# A minibinder against a DinB-like protein

A tryptophan stands out from one helix of the target, a DinB-like domain-containing protein from Pseudomonadota. The site runs along this helix, past an alanine, a histidine, a serine and an arginine, and takes in neighbouring strands and loops.

Target sequence: MNIFTTLRAMPDRFEQLLAQVPGDCLNWEPANWAGIPSERFSALGHLGHLLDIETLGYQVRIQRTLDETLPQLVSLDGYQLAQDNDYPHQDPAVQLARFRAARTHTVSWLQGLPPSAWGRRAHYGNYGEITLDGLVRLLVSHDHQHLAGMQWLLMRLNADQGLHLPLA

Starting binder: SEFEEAMTRRIDRLQAAPPDEEDAVADDLWAEFDRQVEALARRYGMSLKLAREILKNLLMEIVFSNYGVRIMEIVFERR

Predicted structure:
Amino acid sequence: MNIFTTLRAMPDRFEQLLAQVPGDCLNWEPANWAGIPSERFSALGHLGHLLDIETLGYQVRIQRTLDETLPQLVSLDGYQLAQDNDYPHQDPAVQLARFRAARTHTVSWLQGLPPSAWGRRAHYGNYGEITLDGLVRLLVSHDHQHLAGMQWLLMRLNADQGLHLPLA
Amino acid sequence: SEFEEAMTRRIDRLQAAPPDEEDAVADDLWAEFDRQVEALARRYGMSLKLAREILKNLLMEIVFSNYGVRIMEIVFERR
């Protein structure tokens, strides 16, 4: 499977799940978060998080890995970002369009890199020393985590609200 | 991918398993998961911690996207 095709598909995959959430439930949170595979976010919270991690996280980490020798990459406080950027009041259509644009930029940027770029190294927290290739695979992993989180949230919403939410 | 095929094959077997065989099938699934983690780490020169996180998140998406609550409980909550 082509990693760029996988990355490019993410906004459509997220939108398909988001579209299953009733508009008045975009900020809904379960009473019990046990079993969630991701950070504890509402549907709109997942969207804001994905956008912020793309633009403030991975795009910055990629740039530093390209520009610096073995940089110390920075993890973000996802809950602090959610608070600072007021995710519950963000417009879902605007934020989804911004996420699509940010992901399109990320993938086009990566596809334009010379082969030698992919072996460049950085230090990233508890992961230790990683390559740019490893960092981009971690971005794919982050996407999987939040898709799983959305699926979990939809199942809980269906049980709480009596909705018929399909498994994707 | 080889990982997705290996996991899907074992999850399908788990879905068909009677209750008294669920633990054995789940054990085989996680044994294969661990082998795939080691293989990924060697192939790309990454730490086991990173490889495990990558494959764990992919496994979670496979299960949550394609299977029901019973499978989620057996794979993630009983372990």

Every structure and outcome here is a model's prediction about the interface, and none is a laboratory measurement.

At the start, binder helix 3 supplies most of the contacts, from Leu50 against the target's Tyr127 to Phe64 against its Trp152. On either side, Tyr44 of binder helix 2 meets target Arg137, and Met72 of binder helix 4 meets target Met155.

## Helix 3 along the target helix

Trial 1 makes F64A in helix 3, and predicted binding is much stronger. Phe64 touches target Pro37, Ala148, Gln151 and Trp152, whereas alanine keeps only Ala148 and Gln151. In binder helix 4, Val69 now reaches target Met155, and Phe76 meets target Gly35 and Pro37. Removing the ring probably lets that helix settle against the site. This variant becomes the current lead.

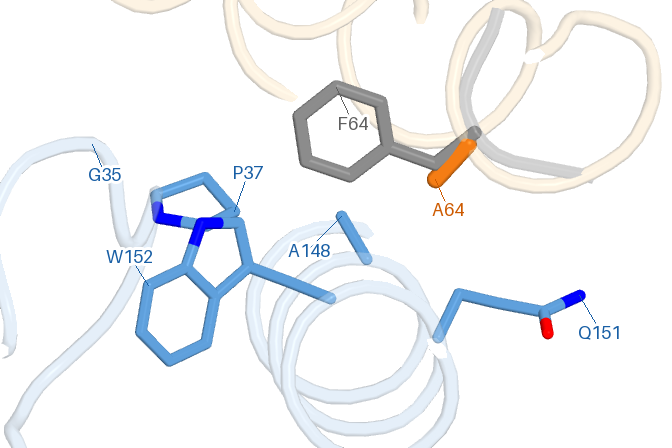
F64A, with the old side chain in gray, the new one in orange, and target Gly35, Pro37, Ala148, Gln151 and Trp152 in blue. These views use one predicted model apiece and draw its polar contacts as dashes; the description keeps to bonds found in a majority of the models.

With E61N, a turn earlier in the helix, trial 2 scores far below the current lead. Glu61 forms a salt bridge with target Arg13 and lies against target His144 and Leu147. The shorter, neutral asparagine hydrogen-bonds to Arg13 and loses Leu147, which suggests that charge, reach or both matter here.

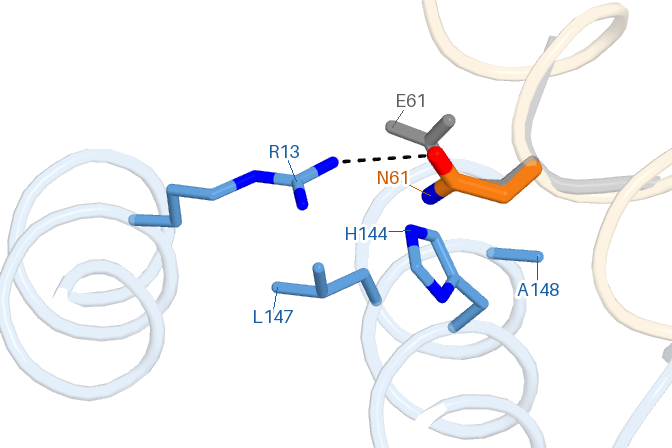
E61N beside target Arg13, His144, Leu147 and Ala148.

In trial 3, I54E, predicted affinity falls sharply. Ile54 rests against target Arg137 and Ser141, but the glutamate cannot be placed reliably. Although an arginine is close by, the likely cost is a charge where a nonpolar side chain had fitted between helices.

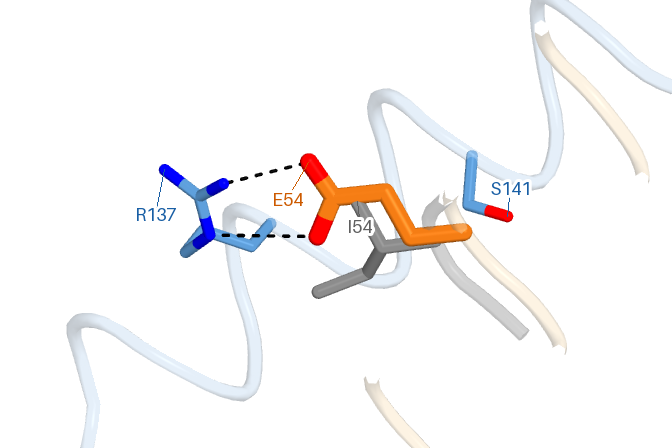
I54E with target Arg137 and Ser141.

Trial 4 reverses a charge with E53K and ranks worse. Both residues touch target Tyr127 and make a backbone hydrogen bond to target Ser141. Farther away, some contacts form, but binder Met72 leaves target Met155 and binder Phe76 leaves target Gly35 and Pro37. A positive charge may be less welcome on a face bearing target Arg137, though the local contacts do not show a cause.

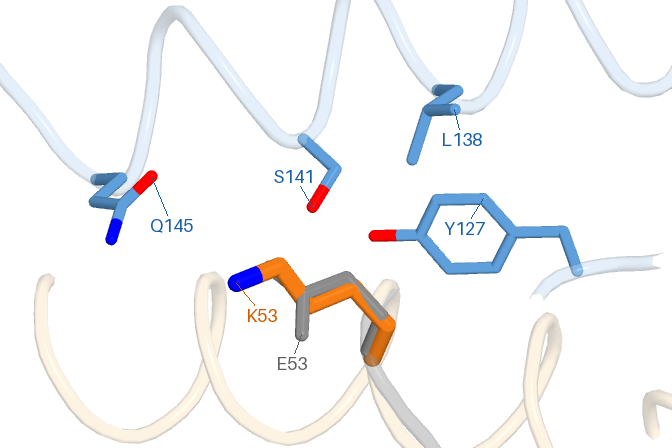
E53K among target Tyr127, Leu138, Ser141 and Gln145.

Trial 5 tries the opposite reversal, K49E, and predicted binding is about the same. Glutamate lies against target Asn126 and Tyr127 just as lysine does, so charge seems unimportant at this end of helix 3. The current lead keeps Lys49.

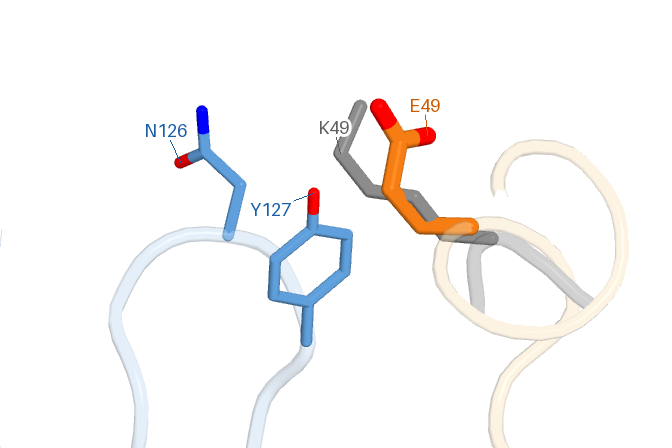
K49E next to target Asn126 and Tyr127.

The E61A variant of trial 6 is expected to be a much weaker binder. Alanine still touches target His144 but gives up both Leu147 and the salt bridge to Arg13. Together with the asparagine result, this points to a need for a long, acidic side chain.

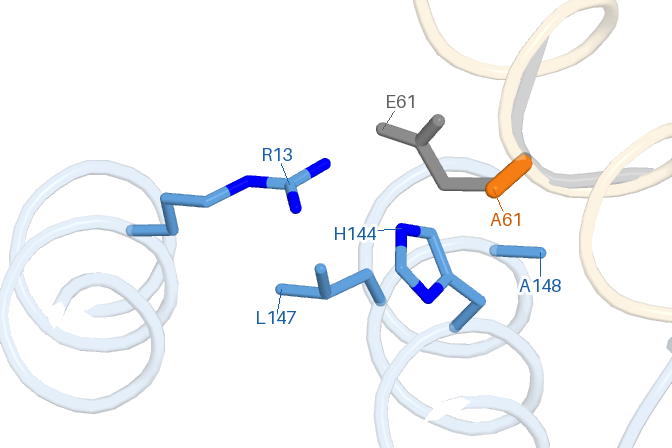
E61A with target Arg13, His144, Leu147 and Ala148.

Trial 7, K49Y, scores below the current lead. Tyrosine keeps the contacts with target Asn126 and Tyr127, while binder Ile54 loses target Arg137 and binder Met72 gains target Trp152. The ring may shift helix 3 in this design, but its own contacts do not explain the drop.

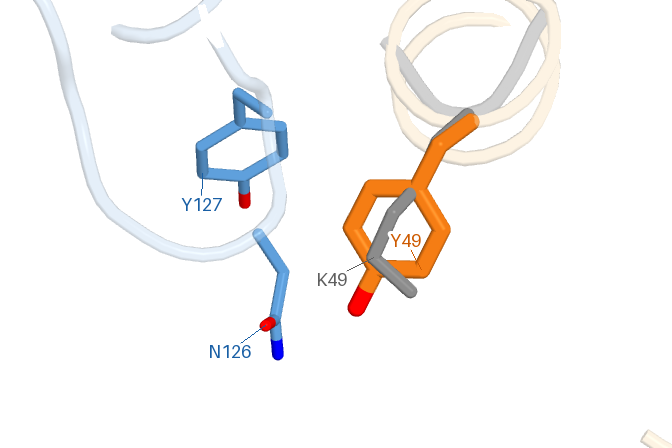
K49Y beside target Asn126 and Tyr127.

Predicted affinity holds roughly steady with L58E in trial 8, and the mutation is not kept. Either side chain leans on target His144, and a hydrogen bond from binder Ser47 to the backbone of target Tyr127 disappears at no evident cost. Position 58 is probably exposed enough for a charge to stay solvated.

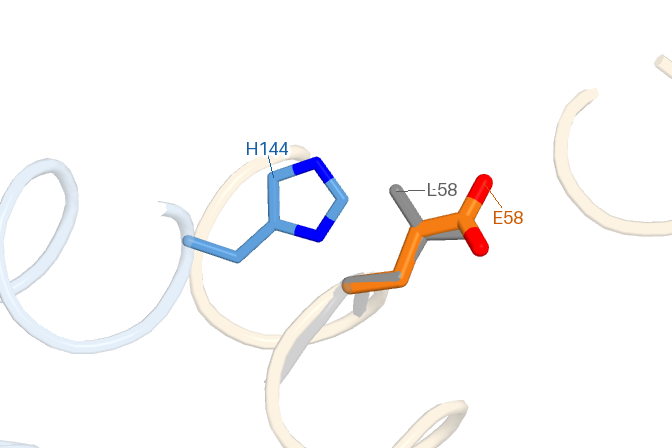
L58E and target His144.

Trial 9 introduces L50W, and predicted binding is far weaker. Leu50 nestles among target Tyr127, Ile130 and Leu138, where the strands meet the helix. Tryptophan has no well-defined position in the model, plausibly because this hydrophobic patch cannot accommodate its double ring.

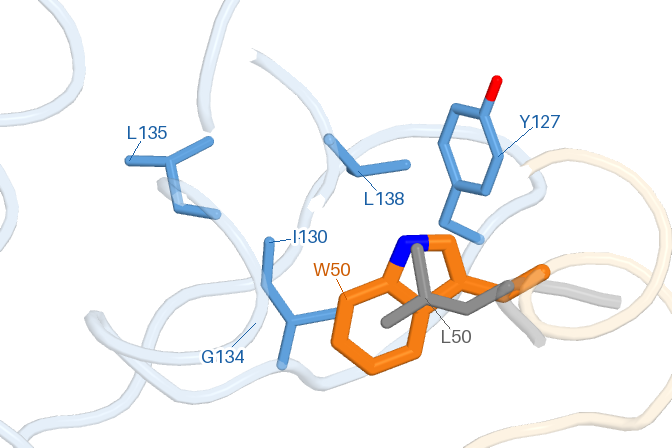
L50W among target Tyr127, Ile130, Gly134, Leu135 and Leu138.

## The flanking helices 2 and 4

L40Y, in helix 2, ranks better in trial 10. Leu40 has no consistent contact with the target, whereas tyrosine hydrogen-bonds to target Arg137. Binder Ile54 also gains target Leu138, and binder Met72 gains target Trp152. The longer side chain with its hydroxyl appears to bridge a gap that leucine cannot. L40Y joins F64A in the current lead.

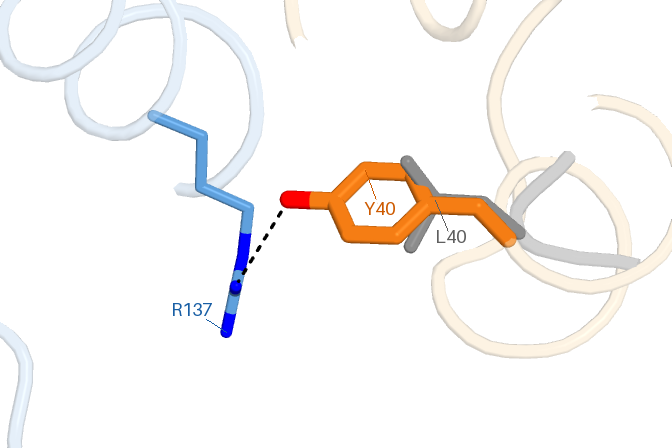
L40Y with target Arg137.

Trial 11 places E77V in helix 4 and scores about level with the current lead. Glu77 has no lasting target partner in that design, and valine only grazes target Gly35. Contacts gained and lost by other binder residues may offset each other. Glu77 stays.

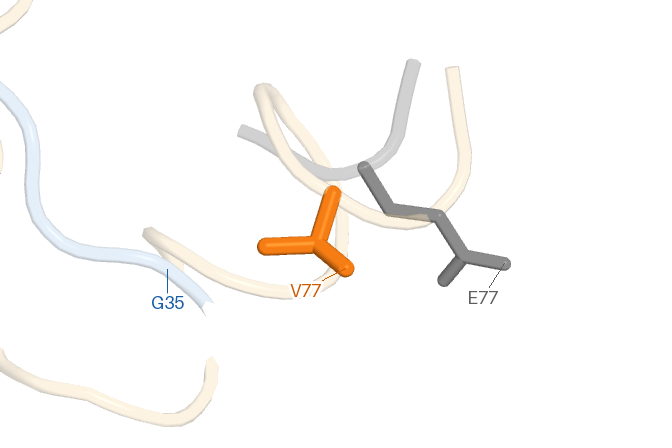
E77V near target Gly35.

Predicted affinity rises in trial 12 with V69L, also in helix 4. Valine touches only target Met155, while leucine reaches Trp152 as well. Hydrogen bonds appear from binder Glu61 to target His144 and from binder Ser65 to target Gln151, although some contacts lapse, including that of binder Met72 with Met155. Better coverage of the tryptophan's nonpolar surface is a likely contributor. V69L is carried forward.

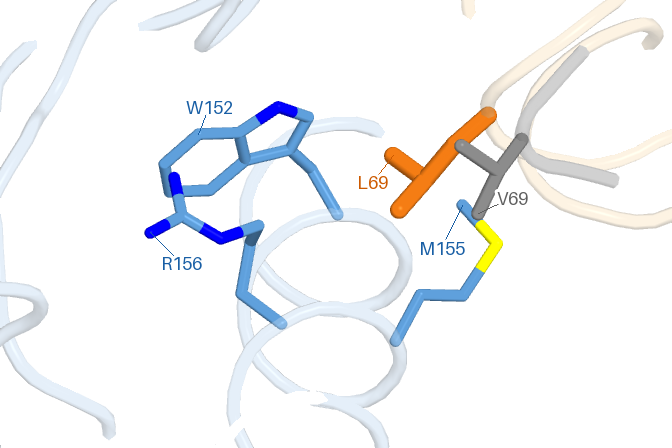
V69L beside target Trp152, Met155 and Arg156.

Trial 13, Y44W in helix 2, leaves predicted binding essentially unchanged. Both rings lie against target Arg137, and an aromatic face generally pairs well with arginine's flat, charged end. The larger ring seems to add nothing, so Tyr44 remains.

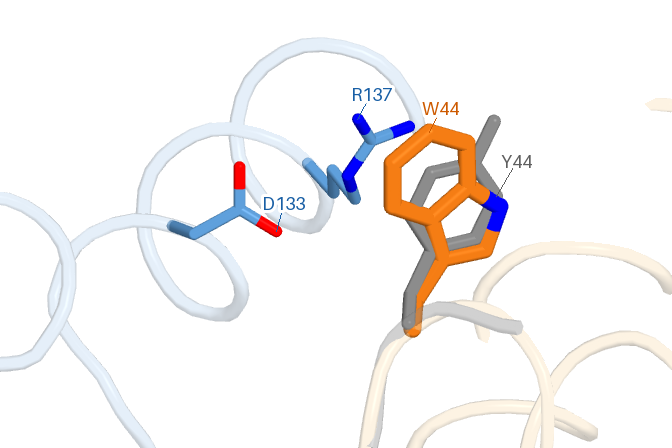
Y44W with target Asp133 and Arg137.

## The ends of helix 3 and the adjoining loop

K49R ranks about equal to the current lead in trial 14 and is not adopted. Lysine here touches only target Asn126. Arginine adds a hydrogen bond to that residue's backbone and a contact with target Tyr127, but at the rim of a site, competition from water may make such additions worth little.

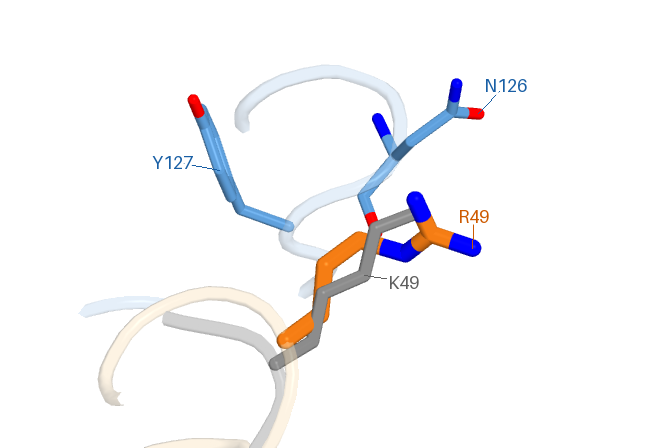
K49R next to target Asn126 and Tyr127.

Trial 15 makes A64E, and predicted affinity falls steeply. Ala64 now touches only target Ala148, and glutamate extends to Gln151 and Trp152. Meanwhile binder Ser65 loses its hold on Gln151, and binder Leu69 loses Trp152. Phenylalanine and glutamate both touch more of the target than alanine and both rank far worse, which suggests that bulk here obstructs neighbouring contacts.

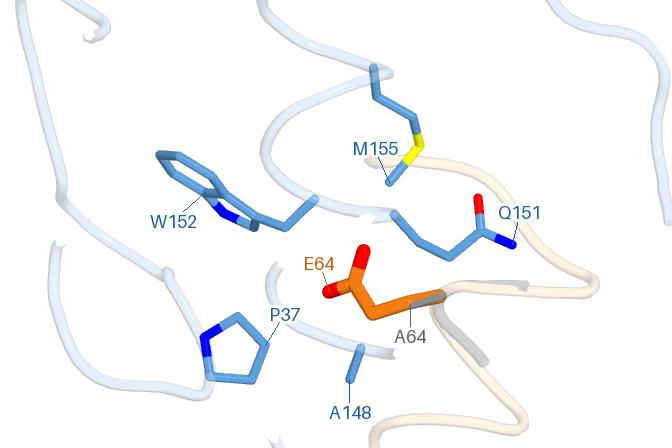
A64E among target Pro37, Ala148, Gln151, Trp152 and Met155.

With G68Y, in the loop between helices 3 and 4, trial 16 is expected to give a far weaker binder. Glycine just brushes target Met155, and tyrosine finds no stable partner. The hydrogen bonds from binder Glu61 and Ser65 to target His144 and Gln151 are lost. Glycine may permit a turn that tyrosine distorts.

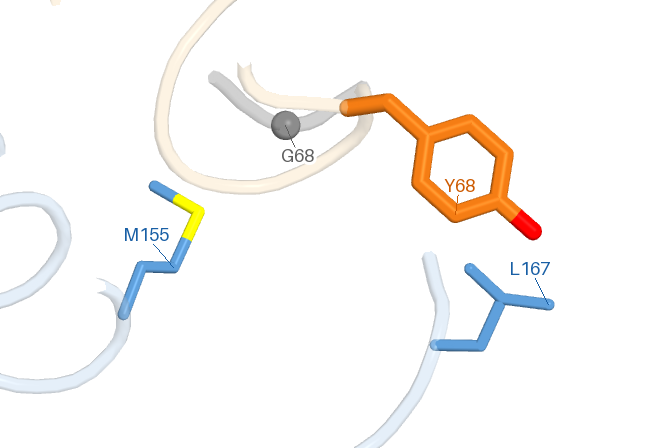
G68Y with target Met155 and Leu167.

Trial 17 repeats K49Y, now alongside Tyr40 and Leu69, and it scores about the same as the current lead. The side chain trades target Asn126 for Tyr127. Binder Met60 gains target Ala148, while binder Glu53 loses its backbone hydrogen bond to target Ser141. The penalty in trial 7 thus seems to depend on the surrounding design. Lys49 is retained.

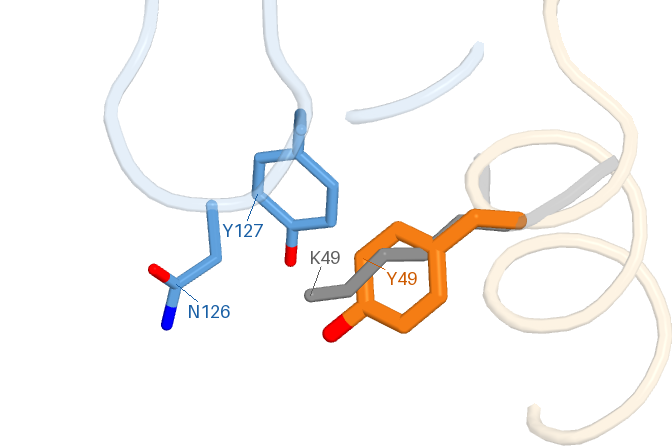
K49Y shown with target Asn126 and Tyr127.

## The whole interface

The best design overall is that of trial 12, carrying F64A, L40Y and V69L. Its predicted binding is much stronger than that of the start, and its interface is modelled with confidence.

Final binder: SEFEEAMTRRIDRLQAAPPDEEDAVADDLWAEFDRQVEAYARRYGMSLKLAREILKNLLMEIVASNYGLRIMEIVFERR

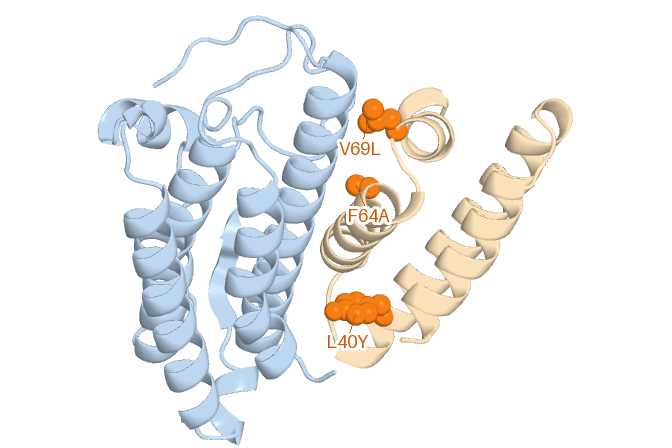
The final complex, with the target in pale blue, the binder in pale orange and the side chains that differ from the start as orange spheres.

The predictions favor an interface carried by binder helix 3. They prefer medium-sized nonpolar side chains at Leu50 and Ile54, around target Leu138, and a glutamate at position 61, against target His144 and Leu147. That glutamate pairs with target Arg13 in earlier leads, though the salt bridge is not evident in the final model. Binder Asn57 and Ser65 hydrogen-bond to target Ser141 and Gln151, but neither is tested by mutation.

Near target Trp152, the favored arrangement is a small residue at binder position 64, glycine at 68 and leucine at 69. Near target Arg137, either aromatic residue tried serves at binder position 44, and tyrosine is preferred at 40, although its hydrogen bond is also not among the final contacts. Binder positions 49, 58 and 77 tolerate some change without predicted gain.

The changes to avoid in the binder are a large ring at 50 or 68, an acid at 54, lysine at 53, a short neutral residue at 61 and a bulky side chain at 64.